The target was an IclR-type helix-turn-helix domain protein from Gammaproteobacteria. Its site spanned several helices and adjoining loops, mixing hydrophobic side chains with polar and charged ones.

Target sequence: MIEDDDTHRLQQALAALQAACPELDPSAVVVLLATREYRATGRDKGINTALLAQQLGFEHAMVYRAATELETRGYISSTPVGGASPALRLMPL

Starting nanobody: QVQLQESGGGLVQAGGSLRLSCAASGTIISRNNVGWYRQAPGKEREFVATIFPNGLPVYADSVKGRFTISRDNAKNTVYLQMNSLKPEDTAVYYCAVISSLGFILRVPYSYWGQGTQVTVSS

Predicted complex (target, then binder):
């Protein structure tokens, strides 16, 4: 099994975020939490939407729309990732 | 070893309902992201719905309002209630276990069932 020492903490964090942000679509709540957790690892760059979609098992379009909602509301910033397919790199604010 | 067994598929008229079940062994579904995916002939497998460990459901836009994912932790089983079925919902439906949220920082894994056929006639 993959390490799950943070499973309890992350389940609590997801529930808290749902409660704090009732206007966000559930997919956006999940994307926001993932963006924050990825940044908390100390990486200079945020996670891109294509990788996040793959890891969550979501359609990339869903993650892209969730990221757009989050940026519009001021929770994150995004920058385009180069290449043949549109993707965004996400940073929490 | 993780094993997933889907059931509940079949033939139904448009507008009808079906309930799919995914019985799991070798893993605890309440500790994982567990989801439903579907694949129609000639198309790529697509996301339908996922339920997260805390119970949060997430749906593809094409099924929102018509499908409901749920689970019974005591039976280690995830369900997909499919209402208002349309011919375009015709596909093989797969249950999958996706890593927990802590997975974002690690190598991904997933386990898939064998699939159950859903056919929606006009």
């Amino acid at each position: 099994m993959i390490e799950d020492d943070d499973t309890h903490r992350l389940q609590q964090a997801l529930a808290a975020l749902q409660a704090a942000c009732p206007e966000l679509d559930p997919s956006a709540v999940v994307v926001l939490l993932a963006t924050r957790e990825y940044r908390a690892t100390g990486r200079d760059k945020g996670i891109n939407t294509a990788l996040l979609a793959q890891q969550l098992g979501f359609e990339h379009a869903m993650v892209y729309r969730a990221a757009t909602e989050l940026e519009t509301r001021g929770y994150i910033s995004s920058t385009p990732v180069g290449g043949a397919s549109p993707a965004l790199r996400l940073m929490p604010l | 070893q993780v094993q997933l067994q889907e059931s509940g598929g079949g033939l139904v008229q448009a507008g009808g309902s079906l309930r799919l079940s995914c019985a799991a062994s070798g893993t605890i579904i309440s500790r994982n992201n567990v989801g439903w995916y579907r694949q129609a002939p000639g198309k790529e497998r697509e996301f339908v719905a996922t339920i997260f460990p805390n119970g949060l459901p997430v749906y593809a836009d094409s099924v929102k309002g018509r499908f409901t994912i749920s689970r019974d932790n005591a039976k280690n089983t995830v369900y997909l209630q499919m209402n208002s079925l349309k011919p375009e919902d015709t596909a093989v439906y797969y249950c999958a276990v996706i890593s927990s949220l802590g997975f974002i920082l690690r190598v991904p894994y997933s386990y898939w069932g064998q699939g159950t056929q859903v056919t929606v006639s006009s």

Residues are numbered sequentially along each chain, not by an antibody scheme. All structures and outcomes were computed, and none was measured in a laboratory.

The first replacement was L56Y, at a CDR2 leucine that lay against target L14, Q18 and P26. With tyrosine swapped in, the nanobody ended up a far weaker predicted binder. No reliable pose emerged, perhaps because the ring was too large for the space leucine had filled.

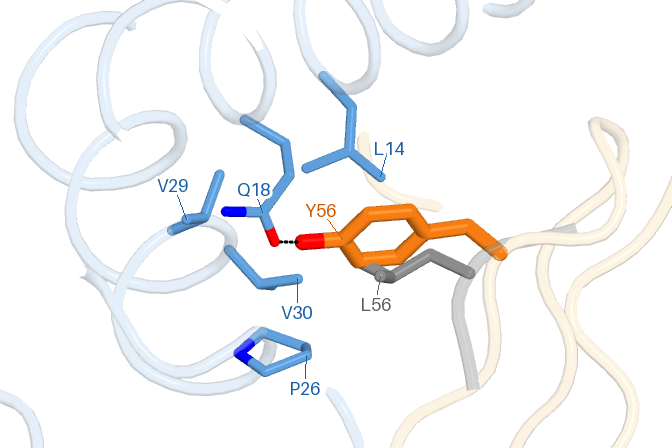
L56Y beside target L14, Q18 and P26, with the old side chain gray, the new one orange and target residues blue. In every panel, a dashed line is a polar contact in that particular model; the text counts only contacts that most of the models share.

The starting design was next changed by F52V, removing a CDR2 ring that touched target L14, V30 and F58. Predicted binding suffered. Valine reached only L14 of the three, suggesting that it was too short to span this hydrophobic patch.

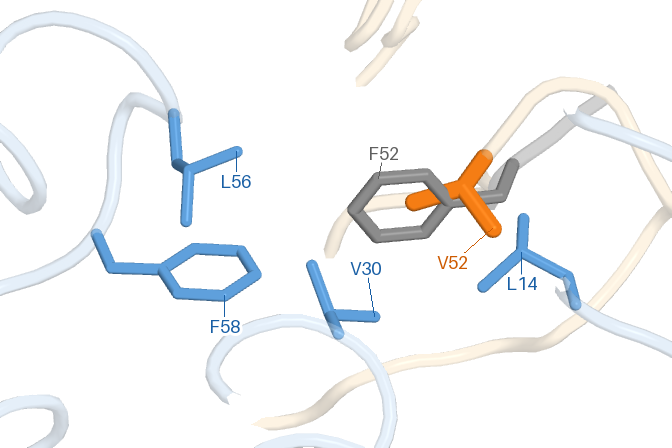
F52V beside target L14, V30 and F58.

F52R put arginine in place of the same ring. This mutant was predicted to lose much affinity and had no dependable pose. Burying a charge among nonpolar side chains was probably too costly.

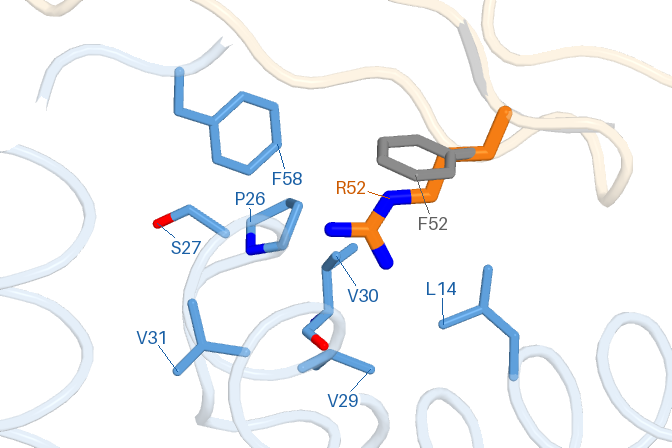
F52R, laid onto the earlier pose, near target L14, V30 and F58.

V58T altered a CDR2 valine resting on target P26, S27 and F58. Against the starting design, the mutant was modelled as much the weaker binder, and it could not be placed with confidence. Threonine is nearly valine's shape, so the likely cost was a hydroxyl where a methyl had packed.

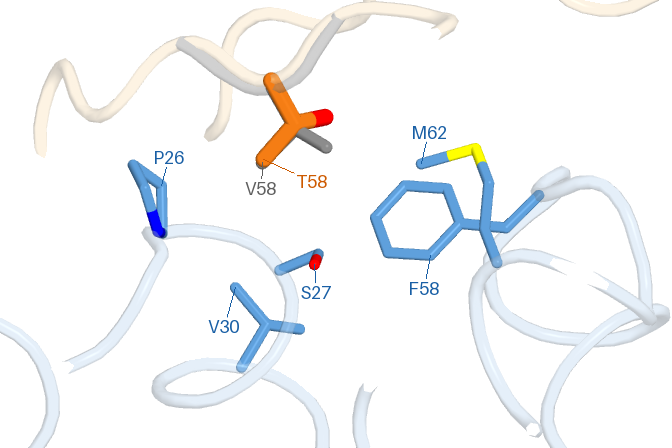
V58T, laid onto the earlier pose, near target P26, S27 and F58.

S99G removed a CDR3 side chain with no lasting target contact. With glycine there, predicted binding ended up about the same. Binder S30 gained a backbone hydrogen bond to target Q11, while binder L101 left target L14, changes that may have cancelled. The starting sequence remained the working design.

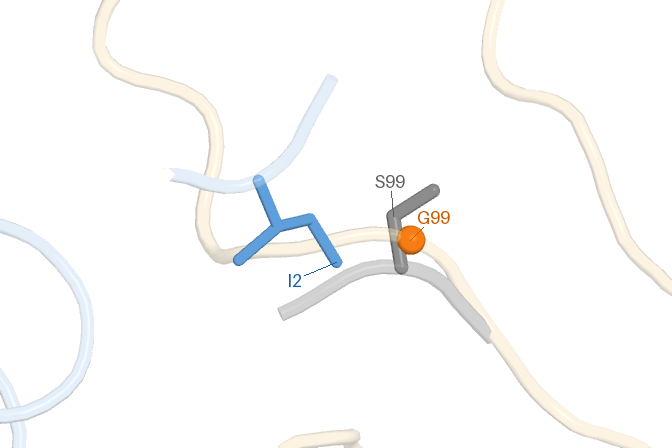
S99G near target I2.

The neighboring serine, which grazed target T7, was changed by S100G. Predicted binding improved, and this mutant became the working design. Glycine only brushed target Q55 and L56, but binder R31, T50 and L101 gained packing on target E3, F58 and A34, respectively, while some other CDR3 contacts lapsed. Glycine's backbone freedom may have let the loop settle more favorably.

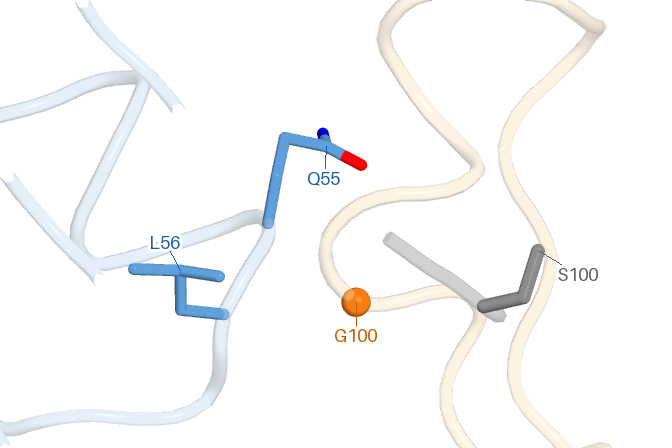
S100G near target Q55 and L56, with the old binder laid onto the new pose.

F103V shortened a CDR3 residue now nestled among target Y38, I47, L52 and Q55. The mutant was expected to lose affinity and was set aside. Valine kept only the Q55 contact, so the ring's reach apparently mattered.

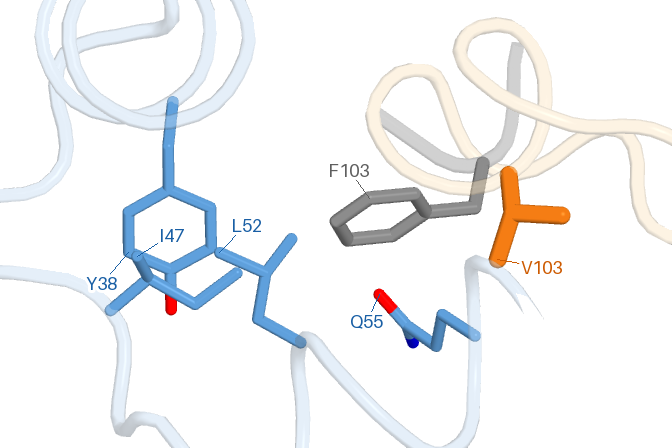
F103V beside target Y38, I47, L52 and Q55.

V58F enlarged the binder valine that lay on target P26 and F58. Compared with the working design, this was a far weaker predicted binder, lacking a credible pose. Together with V58T, it suggested a snug site that accepted neither added polarity nor added bulk.

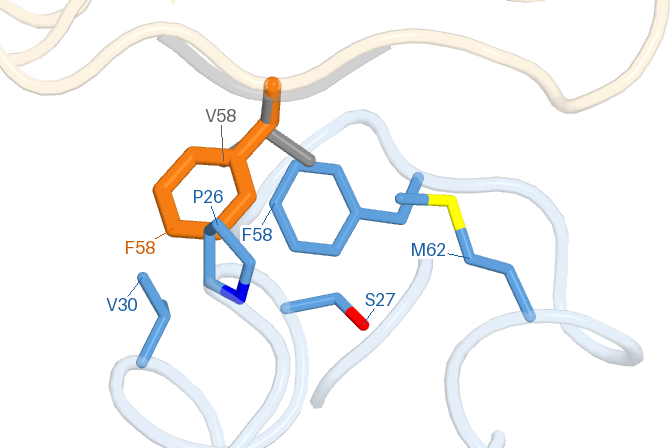
V58F, laid onto the earlier pose, near target P26, S27 and F58.

F52Y added a hydroxyl to the ring touching target L14, V30 and F58. The swap yielded a stronger predicted binder and was carried forward with S100G. Tyrosine stayed on target L14 and V30 but lost target F58, and a few contacts elsewhere disappeared. Keeping a ring plausibly made the replacement tolerable, although the contacts did not explain the gain.

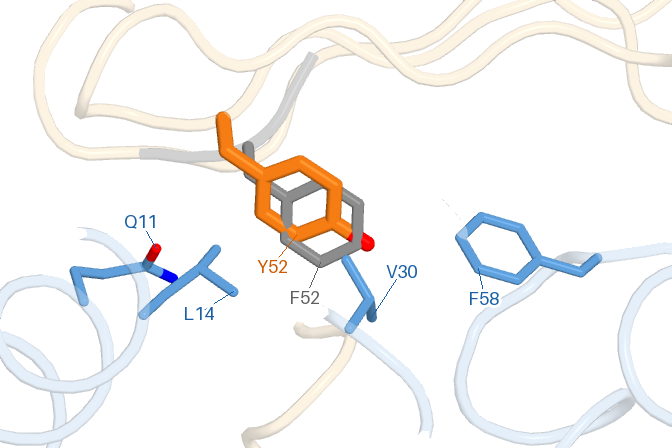
F52Y beside target Q11, L14, V30 and F58.

The binder was then changed by R31S/N33T/I98N. In CDR1, R31 skimmed target I2 and E3, and N33 hydrogen-bonded to target Q11; I98 in CDR3 had no consistent partner. Enhanced binding was predicted, and all three joined the working design. The new residues made little or no contact, but binder N54 gained a backbone hydrogen bond to target Q11, and binder L101 regained target L14. The benefit may have been indirect and could not be assigned to one replacement.

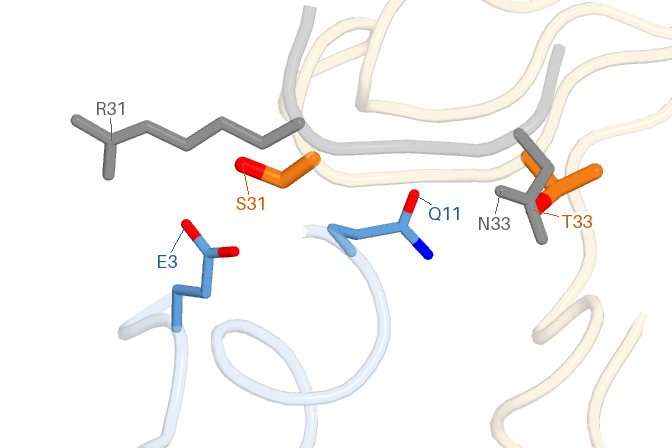
R31S and N33T near target E3 and Q11.

Y59R/L101M/R106F replaced a CDR2 tyrosine grazing target M62, a CDR3 leucine on target L14 and A34, and a CDR3 arginine salt-bridged to target D4 and D6. The mutant lost predicted affinity and was dropped. The pose shifted: methionine lay on target L10 and Q11, both salt bridges vanished, and binder F103 left target I47 and L52. Lost charge pairing and disturbed packing could both have contributed.

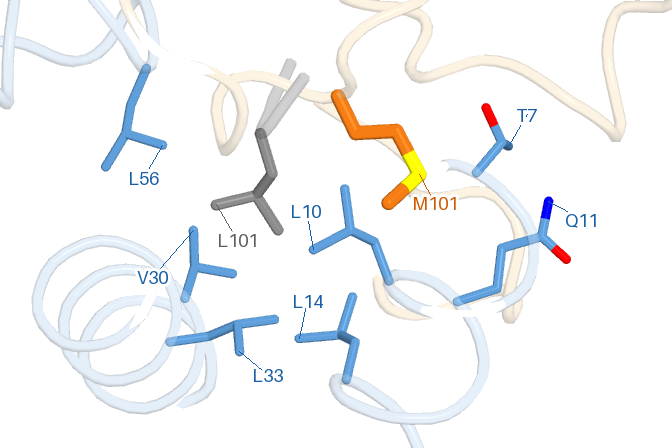
L101M near target L10, Q11 and L14.

P53E replaced a CDR2 proline leaning on target Q11. Relative to the working design, the mutant was computed to bind far more weakly, and its placement was uncertain. Proline restricts the backbone and may have held its neighbors in position for packing.

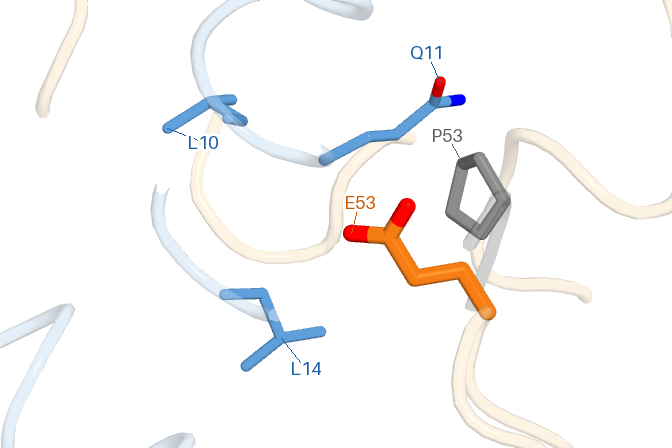
P53E near target L10, Q11 and L14.

T50V exchanged a hydroxyl for a methyl on a CDR2 residue just reaching target F58. With valine in place, the nanobody was predicted to bind much like the working design, which was retained. Valine packed against that ring, apparently adding too little to matter.

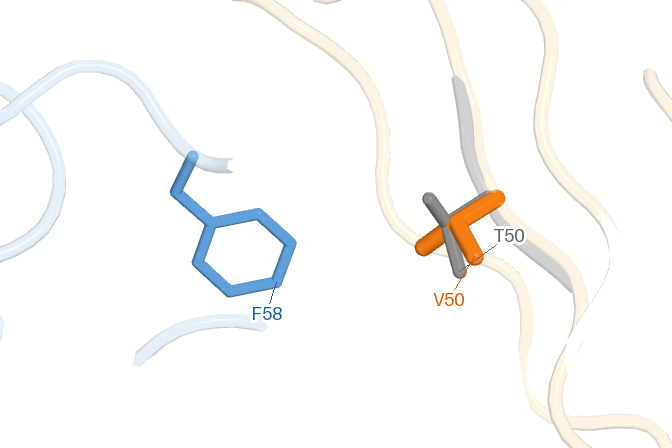
T50V beside target F58.

I28R/N32H/L105T changed two CDR1 residues, I28 brushing target M1 and N32 without a steady partner, plus a CDR3 leucine lying on target D6 and L10. No net effect on binding was predicted, and the working design stood. The CDR1 residues remained peripheral, while threonine hydrogen-bonded to target D6, possibly offsetting the lost packing.

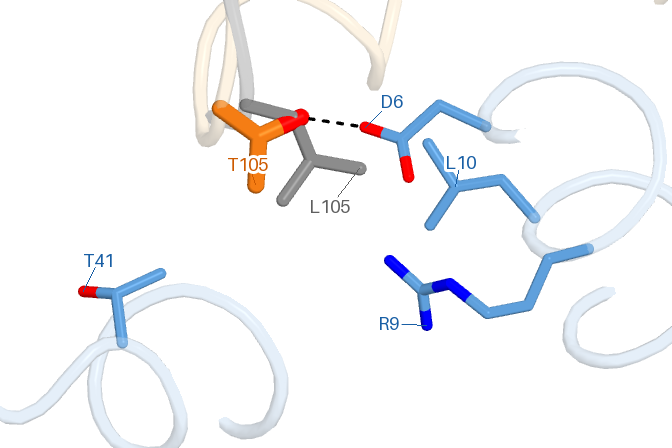
L105T near target D6, R9 and L10.

Y52E put glutamate where tyrosine covered target L14 and V30. A large loss of affinity was predicted, with no trustworthy pose, and tyrosine was kept. Both charges had now fared badly here, which pointed to a need for broad, uncharged surface.

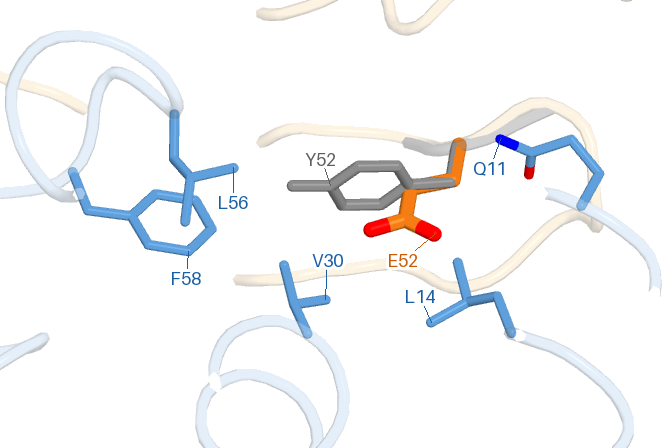
Y52E, laid onto the earlier pose, near target L14, V30 and F58.

S31R/N98W/I104G altered a serine grazing target E3, an asparagine with no stable contact, and a CDR3 isoleucine seated on target A34 and E37. Versus the working design, the mutant was much the weaker binder by prediction. It adopted a different pose, with tryptophan on target D25 and P26, arginine skimming target E59 and M62, and glycine making no regular contact. Added bulk or lost packing might have redirected the binder, but the effects could not be separated.

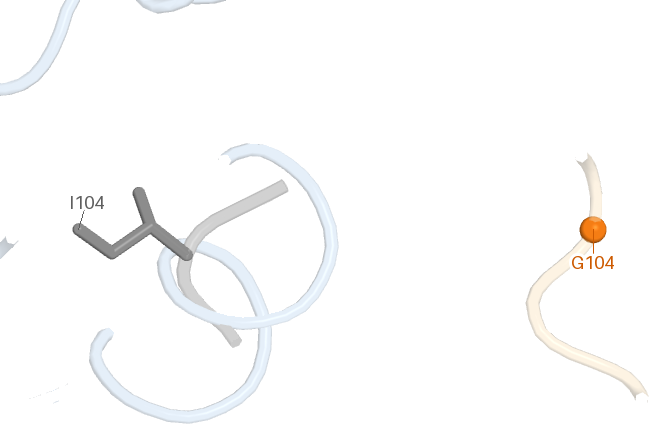
I104G, with the old binder laid onto the new pose and no target residue close enough to draw.

The best design overall carried R31S/N33T/F52Y/I98N/S100G. Its interface was modelled with confidence, and it was predicted to bind far better than the starting nanobody.

Final sequence: QVQLQESGGGLVQAGGSLRLSCAASGTIISSNTVGWYRQAPGKEREFVATIYPNGLPVYADSVKGRFTISRDNAKNTVYLQMNSLKPEDTAVYYCAVNSGLGFILRVPYSYWGQGTQVTVSS

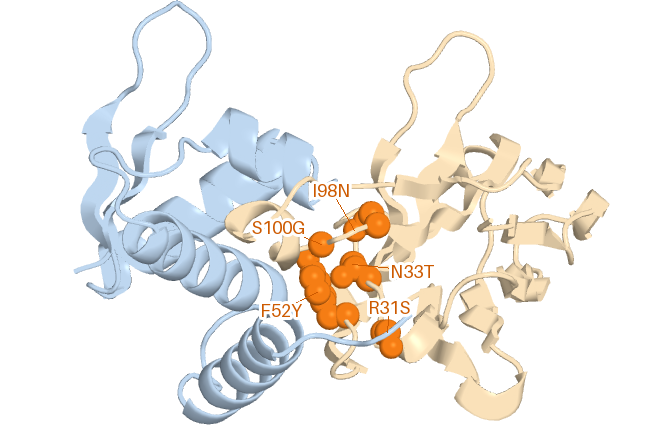
The final complex, with the target pale blue, the binder pale orange and side chains differing from the start as orange spheres.

The predictions favored a binder whose CDR2 closely fitted the hydrophobic surface around target L14, P26, V30 and F58. On the binder, that meant an aromatic ring at 52, preferably tyrosine, with proline at 53, leucine at 56 and valine at 58. In CDR3 they favored glycine at 100 and a phenylalanine at 103 that reached target I47 and L52. Binder S31, T33 and N98 were favored as a set.

The best model also placed binder L101 and I104 against target A34, and framework F47 against target F58 and M62. Salt bridges joined binder R106 to target D4 and D6, binder D61 to target R65, and binder K64 to target D25, although none of these positions was tested alone. The predictions argued against charge at binder positions 52 or 53, shrinking the rings at 52 or 103, aromatic bulk at 56 or 58, and even a small polar group at 58.